Substitutions in a minibinder against a Chloroflexota RidA family protein

The starting design was a helical minibinder of 63 residues, set against a RidA family protein from a Chloroflexota bacterium. Its first two helices and the loop between them formed the interface. All structures and binding effects described here were computed, not measured.

Target sequence: MEFIDPPGLWKAPRYANIVVAGEFAFIAGQTAFDEQGNVVGVGDIDAQCERALQNLMICLRAVKATPQDIVKVTNYVTDRAYLARLVEARNRIIGELRTASTAVVSGLARDTLLVEVDAIAHLGRR

Starting design: SEEEADWLAMKVESIARDAPSERSAAIGYEFLLAHFLGRDVSSEGLSVEEKVALLRRRIEELR

Backbone model:
């Protein structure tokens, strides 16, 4: 397995941002963290969606994947009203996806986080 | 190398086949252009066809 923490992402002490195993990349939940692990856009769902999706894009680039390589997304929002905002931002930033998808309303690891997105990408042979 | 060229050609074809819309295909091609040409073309006003043409030229260069 390969463990990747790309530049631009917070390097968390207890997990890797990306694990490559076989032909798949497993992307840890991306949130509105800056590179220092501070939450940007506190109280601002649109700013948090933007940063979380920019962080997801960093992960895709680190493994030379495109959005079309994503086979599964899991969307976490702290309020049901935020889901449409997240889907709109996702479509704007990485494009519409035809992928397996889960959406959950739940609390997140910090009380200032409003959104989290994880993904699995199929990389194929390299 | 020929292996890289074949991989890139396969990726271009799979985006064309699998992307749910022309806009989604365009974004996928932009990711490939950033990877293989080091070039952010998202603001250049290129058509989907022009993006594919750049990728096909890069495929030939890699061979």

The binder's second helix lay across target residues M57 to Q68 and N91 to E96. Its first helix reached target Q68, D69 and the C-terminal arginines, with binder K11 forming a salt bridge to target D69. Each mutant was made from, and compared with, the best design so far, called the template.

The first mutant, F31Q, replaced a phenylalanine in the binder's second helix that rested against target M57, L60, R61, T66 and P67. It scored below the template, and no reliable binding arrangement emerged. The patch is largely nonpolar, so a flexible, polar amide was probably a poor substitute for a flat hydrophobic ring.

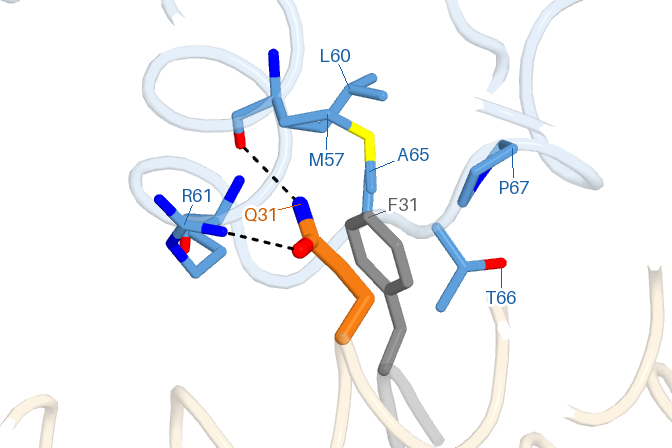
F31Q beside target M57, L60, R61 and P67, with the old side chain in gray, the new one in orange and target residues in blue. Throughout, dashed lines are the polar contacts of just the one model drawn; a bond that most other predictions lack is treated as absent in the text.

L32F enlarged the neighboring binder leucine, which leaned on target T66. This was predicted to diminish binding sharply. The mutant could not be placed with confidence, perhaps because a rigid ring did not fit the space beside the threonine.

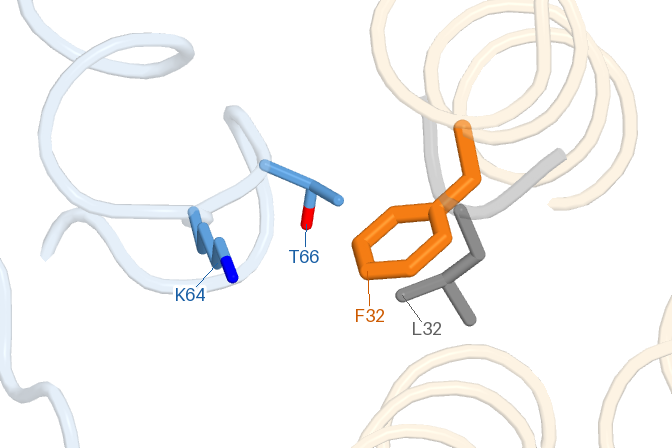
L32F with target K64 and T66.

A19V, P20G, A25L and F31Y came together. Binder A19, in the loop, and A25, in the second helix, had grazed target Q68, while P20 met target E96 and F31 covered the nonpolar patch. The mutant scored far below the template, with its position on the target uncertain. A looser loop, crowding near the glutamine or a hydroxyl in the patch could each have contributed.

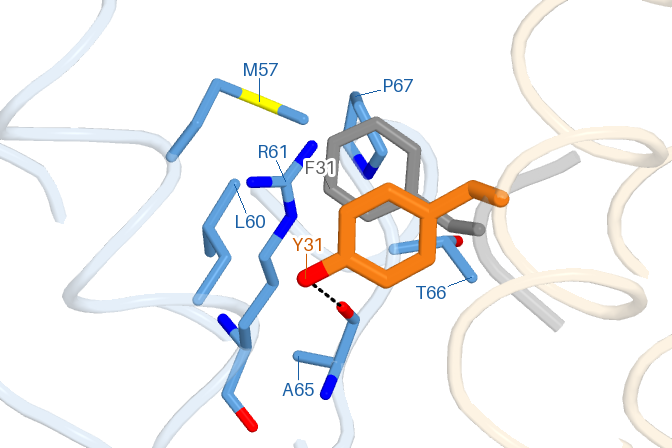
F31Y among target M57, L60, R61, T66 and P67.

The next mutant combined R23W, A25K, F31L and L32I. Binder R23 had hydrogen-bonded to the backbone of target N91 and R92, A25 had brushed target Q68, and F31 and L32 shared target T66. Predicted binding fell steeply, and no dependable complex was obtained. Polar and hydrophobic contacts had been altered at once, so no single substitution could be blamed.

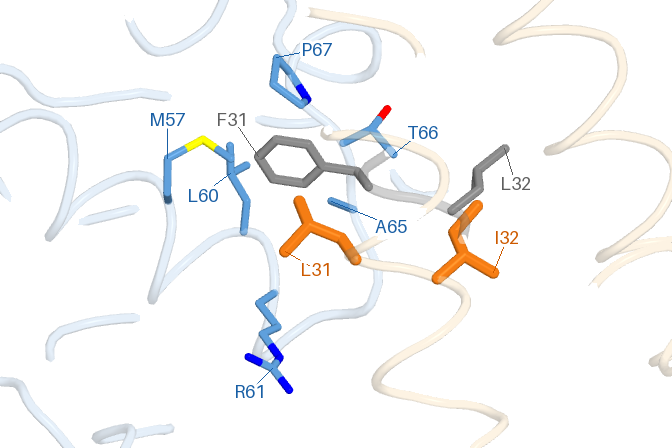
F31L and L32I near target M57, L60, T66 and P67.

W7Y and D18I both lay in the binder's first helix. W7 had hydrogen-bonded to the backbone of target R125 and rested on target R126, whereas D18 had no steady partner. The pair scored above the template and was carried forward. Y7 stayed against target R126 but bonded to the backbone of target L123, and I18 lightly touched target Q68. The hydroxyl's different reach may have helped, as may the exchange of a charge for a nonpolar group at the interface edge, but the two were not separated.

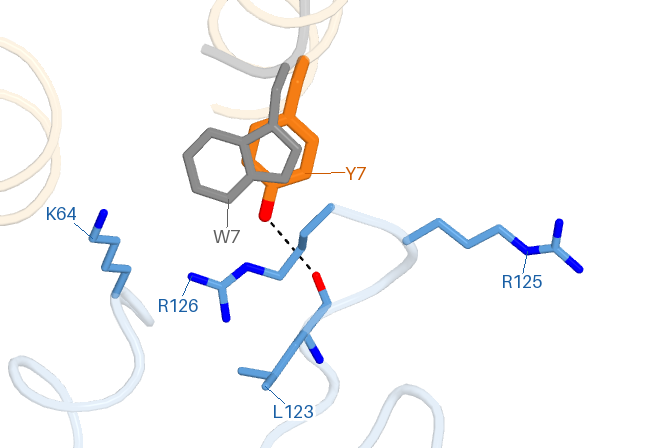
W7Y with target K64, L123, R125 and R126.

I18M and R23H changed the binder isoleucine that skimmed target Q68 and the arginine that bonded to the target N91 and R92 backbone and lay along R92. The mutant scored level with the template and was not kept. M18 made the same faint contact, and H23 preserved the hydrogen bonds without lying along target R92. A hydrogen-bond donor apparently could serve here without arginine's full length.

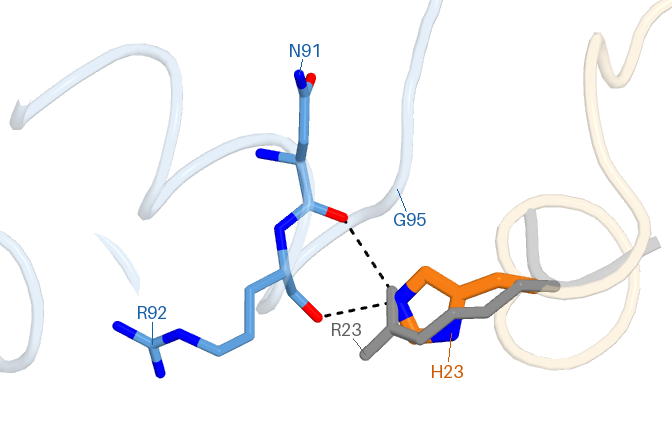
R23H with target N91, R92 and G95.

Y7N, S21D, R23Y and F31L were then applied together. Binder Y7 had engaged target L123 and R126, loop residue S21 now only grazed target E96, R23 held the target N91 and R92 backbone, and F31 sat on its patch. The set was predicted to diminish binding greatly, and the model settled on no clear arrangement. Possible causes included the lost rings at binder positions 7 and 31 and a new negative charge near target E96.

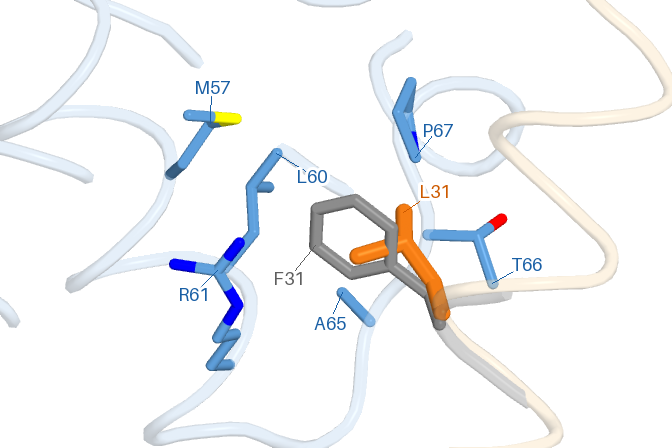
F31L laid onto the earlier design's pose, beside target M57, L60, R61 and P67.

M10R put an arginine in the binder's first helix, where methionine had made no lasting target contact. Predicted binding was essentially unchanged, and the template stayed. R10 hydrogen-bonded to the backbone of target R125, while binder Y7 and K11 gained bonds to the backbone of target K64 and L123, respectively. These brought no evident benefit, possibly because exposed hydrogen bonds largely replace bonds to water.

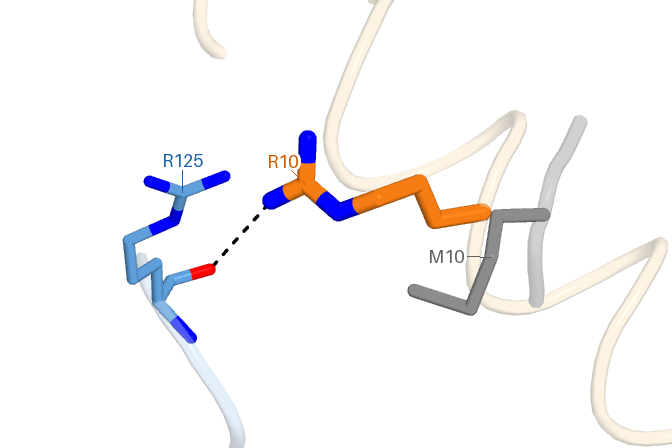
M10R with target R125.

P20I replaced the binder's loop proline, which lay against target E96. It scored neither above nor below the template and was set aside. Isoleucine made the same contact, suggesting that the proline ring was not specifically required.

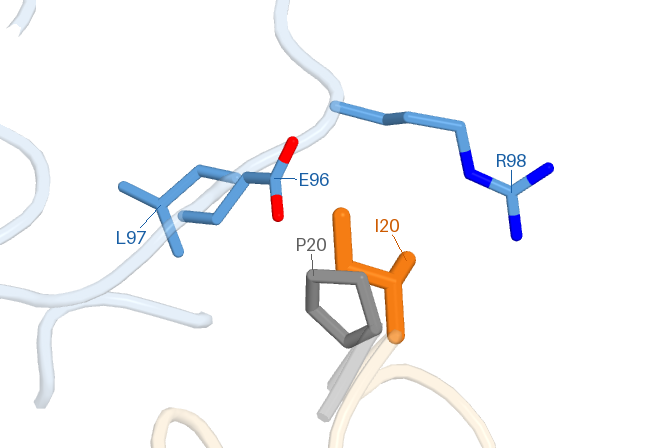
P20I with target E96, L97 and R98.

P20K placed a lysine at that same spot against target E96. Predicted binding held steady, so proline remained. The lysine lay against target E96 and R98 without forming a salt bridge. With opposite charges close by, any attraction may have been offset by repulsion.

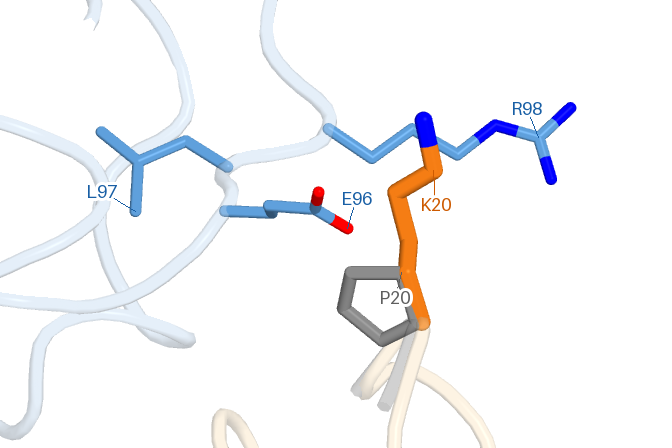
P20K with target E96, L97 and R98.

H35Y changed a histidine in the binder's second helix that rested on target R61 and K64 and, in this template, bonded to the backbone of target A65. The substitution was predicted to boost binding and entered the template. Tyrosine kept those contacts, added a hydrogen bond to the target L60 backbone and also pressed against target A65, although binder F31 lost touch with target R61. The longer side chain probably delivered its hydroxyl to the backbone while its ring covered the nonpolar stems of the arginine and lysine.

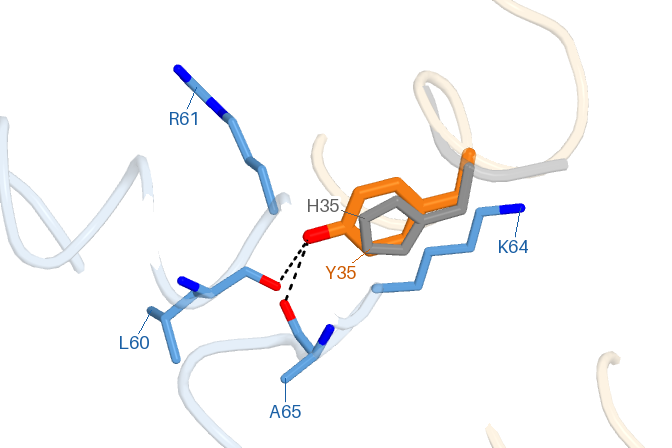
H35Y with target L60, R61, K64 and A65.

L32V and Y35F shortened the binder leucine on target T66 and removed the hydroxyl that bonded to the target L60 and A65 backbone. The mutant scored far below the template. V32 hardly reached target T66, and F35 still lay on target R61 and K64 but made no hydrogen bonds. Binder Y7 gained a bond to the target K64 backbone and F31 regained target R61, without making up the difference. Both the looser fit and the missing hydroxyl were plausible causes.

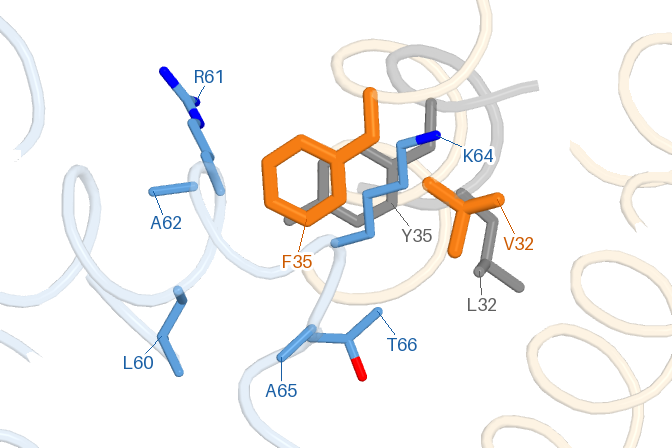
Y35F and L32V with target L60, R61, K64, A65 and T66.

M10R, A19S, A34E and R56E formed the next mutant. Binder A19 had just touched target Q68, while M10, A34 in the second helix and R56 in the third had no steady target contacts. It scored above the template, and all four were carried forward. S19 hydrogen-bonded to target Q68, E34 formed a salt bridge with target R61, R10 grazed target R125, and E56 remained out of contact. Binder P20 also gained target L97, and F31 recovered target R61. Since M10R alone had been neutral, the new polar pairings were likelier contributors, though neither was isolated.

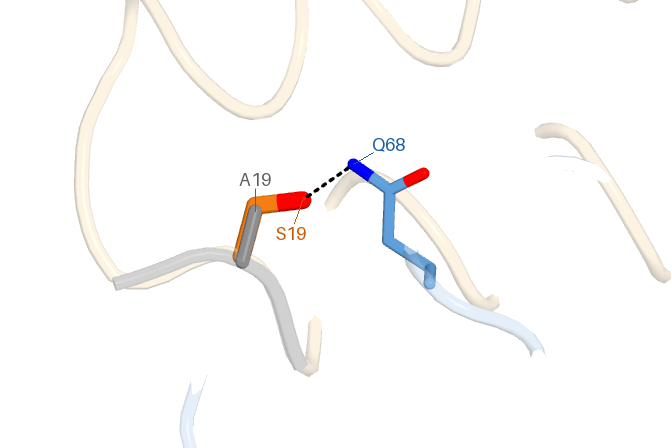
A19S with target Q68.

I27A trimmed the isoleucine in the binder's second helix that sat against target I94. It was predicted to diminish binding. Alanine still reached that residue, but binder R23 lost its hydrogen bonds to the target N91 and R92 backbone and its contact along R92. The isoleucine's bulk may therefore have both buried nonpolar surface and held the helix where the arginine could engage.

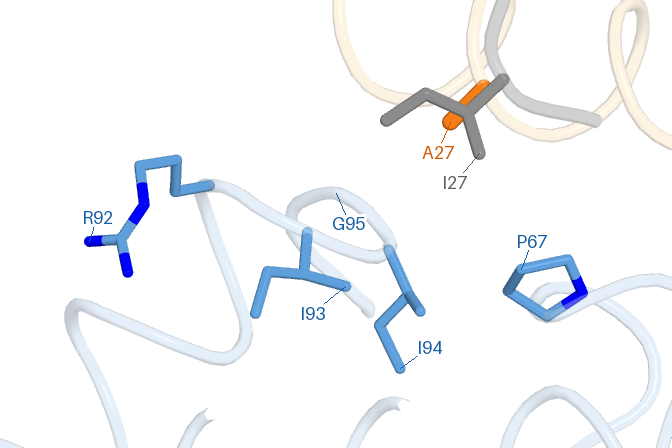
I27A with target P67, R92, I93 and I94.

I27V and Y35L altered that same binder isoleucine on target I94 and the tyrosine bonded to the target L60 and A65 backbone. Together they scored far below the template. Valine kept the target I94 contact, while leucine lay on target R61 and K64 but lost target A65 and the hydrogen bonds. As in the mutant containing Y35F, a purely nonpolar residue 35 accompanied a large drop, though the smaller valine may have shared responsibility.

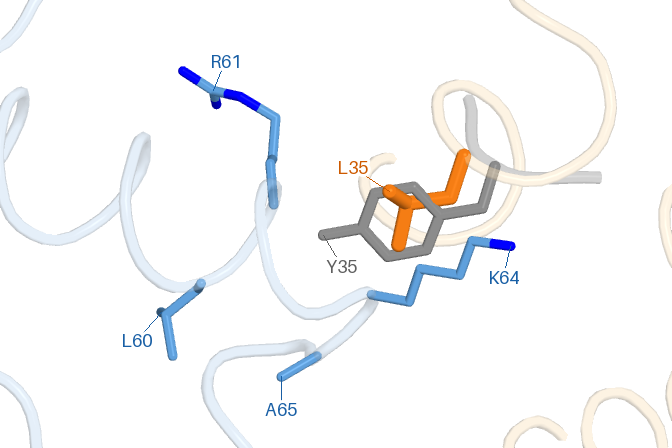
Y35L with target L60, R61, K64 and A65.

I18H replaced a binder isoleucine that by now rested firmly on target Q68. The mutant scored below the template. Histidine found no steady partner, although binder Y7 gained contact along target R126. An aliphatic side chain probably covered the glutamine better than a polar ring did, consistent with the tolerance of methionine in an earlier mutant.

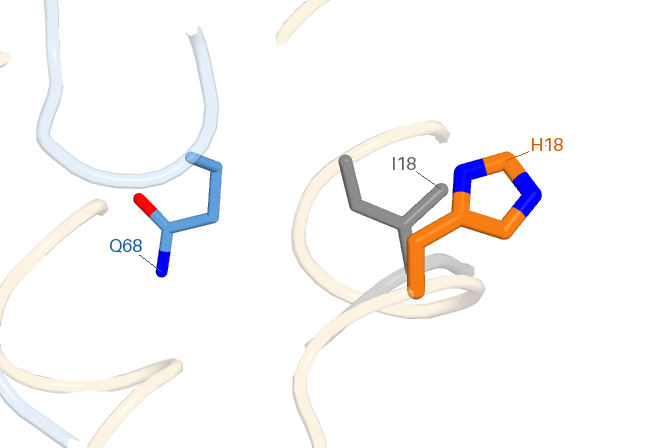
I18H with target Q68.

Y7W, I27A, F31Y and Y35F were combined next. In the template, binder Y7 hydrogen-bonded to target R126, I27 met target I94, F31 covered its patch and Y35 bonded to the target L60 and A65 backbone. The result was a large predicted loss of binding, with no trustworthy placement. I27A had already been unfavorable alone, and moving a hydroxyl from the backbone site to the nonpolar patch may have added to the loss.

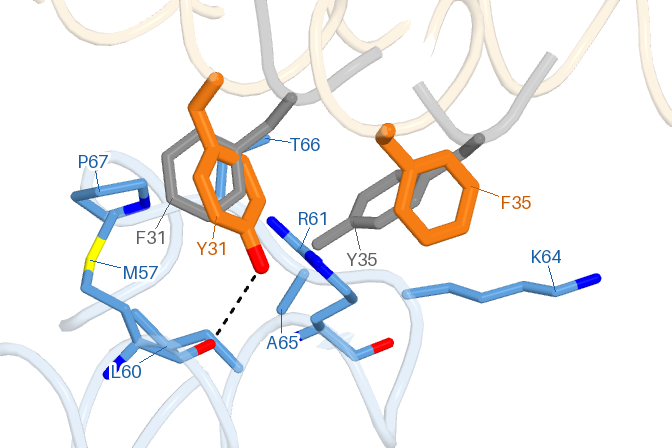
F31Y and Y35F with target M57, L60, R61, K64, A65 and P67.

Y7W, I18D, S19A and E34A restored starting residues to the binder. They replaced Y7's hydrogen bond to target R126, the I18 and S19 contacts with target Q68, and E34's salt bridge with target R61. This mutant scored far below the template. W7 only skimmed target K64, L123 and R125, D18 grazed target R98, A19 brushed target Q68, and A34 had no partner, while binder P20 picked up target R98. The replaced residues seemed to matter as a group, but their individual shares were unresolved.

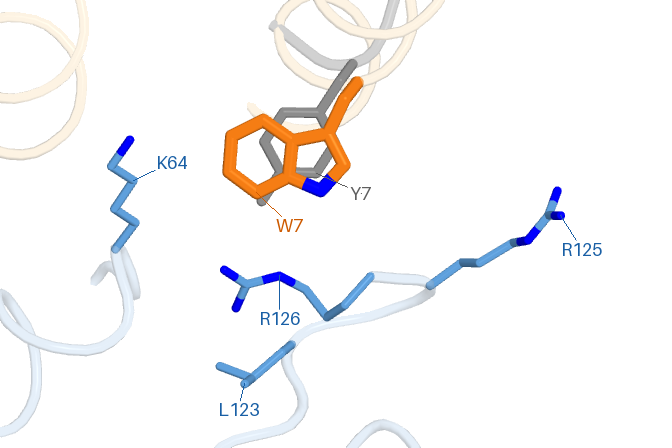
Y7W with target K64, L123, R125 and R126.

E34T removed the binder glutamate paired with target R61. It scored on a par with the template, which was retained. Threonine had no stable target contact, and binder Y7 gained contact along target R126. The salt bridge thus appeared dispensable, which pointed indirectly to A19S as a more likely contributor to the gain when the two arrived together.

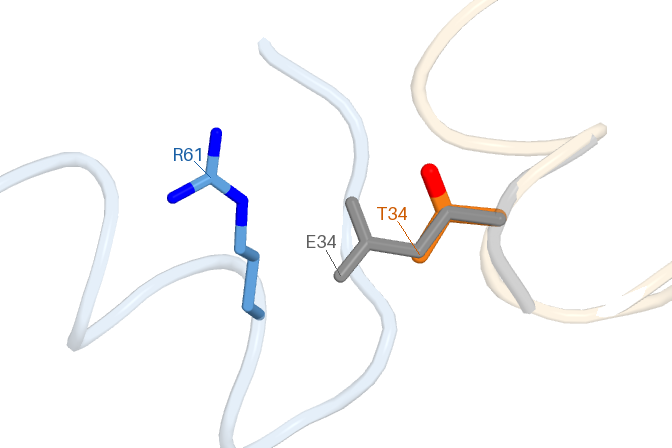
E34T with target R61.

The best design overall carried W7Y, M10R, D18I, A19S, A34E, H35Y and R56E. It scored far above the starting design, and its interface was predicted with confidence.

Final design: SEEEADYLARKVESIARISPSERSAAIGYEFLLEYFLGRDVSSEGLSVEEKVALLERRIEELR

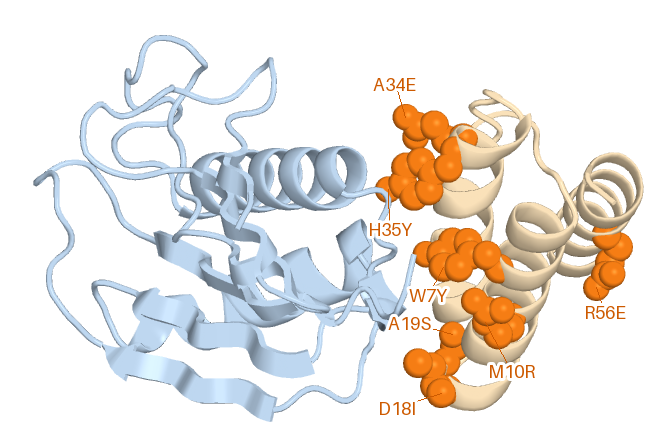
The whole final complex, with the target in pale blue, the binder in pale orange and side chains that differ from the start as orange spheres.

The predictions favored an interface carried by the binder's second helix. It needed phenylalanine at 31 on the target patch around M57, L60 and P67, leucine at 32 against target T66, and a bulky aliphatic residue such as isoleucine at 27 against target I94. Tyrosine was preferred at 35, offering a ring to target R61 and K64 and a hydroxyl to the target L60 and A65 backbone. At 23, arginine or histidine could bond to the target N91 and R92 backbone.

Around target Q68, the predictions favored an aliphatic binder residue at 18 and, less certainly, serine at 19. Tyrosine at 7 suited the target's C-terminal end, though its effect was never isolated. Binder positions 10, 20 and 34 tolerated the single substitutions tried, and extra polar contacts there did not guarantee stronger predicted binding. The clearest things to avoid were glutamine at 31, phenylalanine at 32, alanine at 27 and histidine at 18. Every mutant that replaced F31 or L32, or left position 35 unable to hydrogen-bond, scored below its template, although most carried other substitutions too.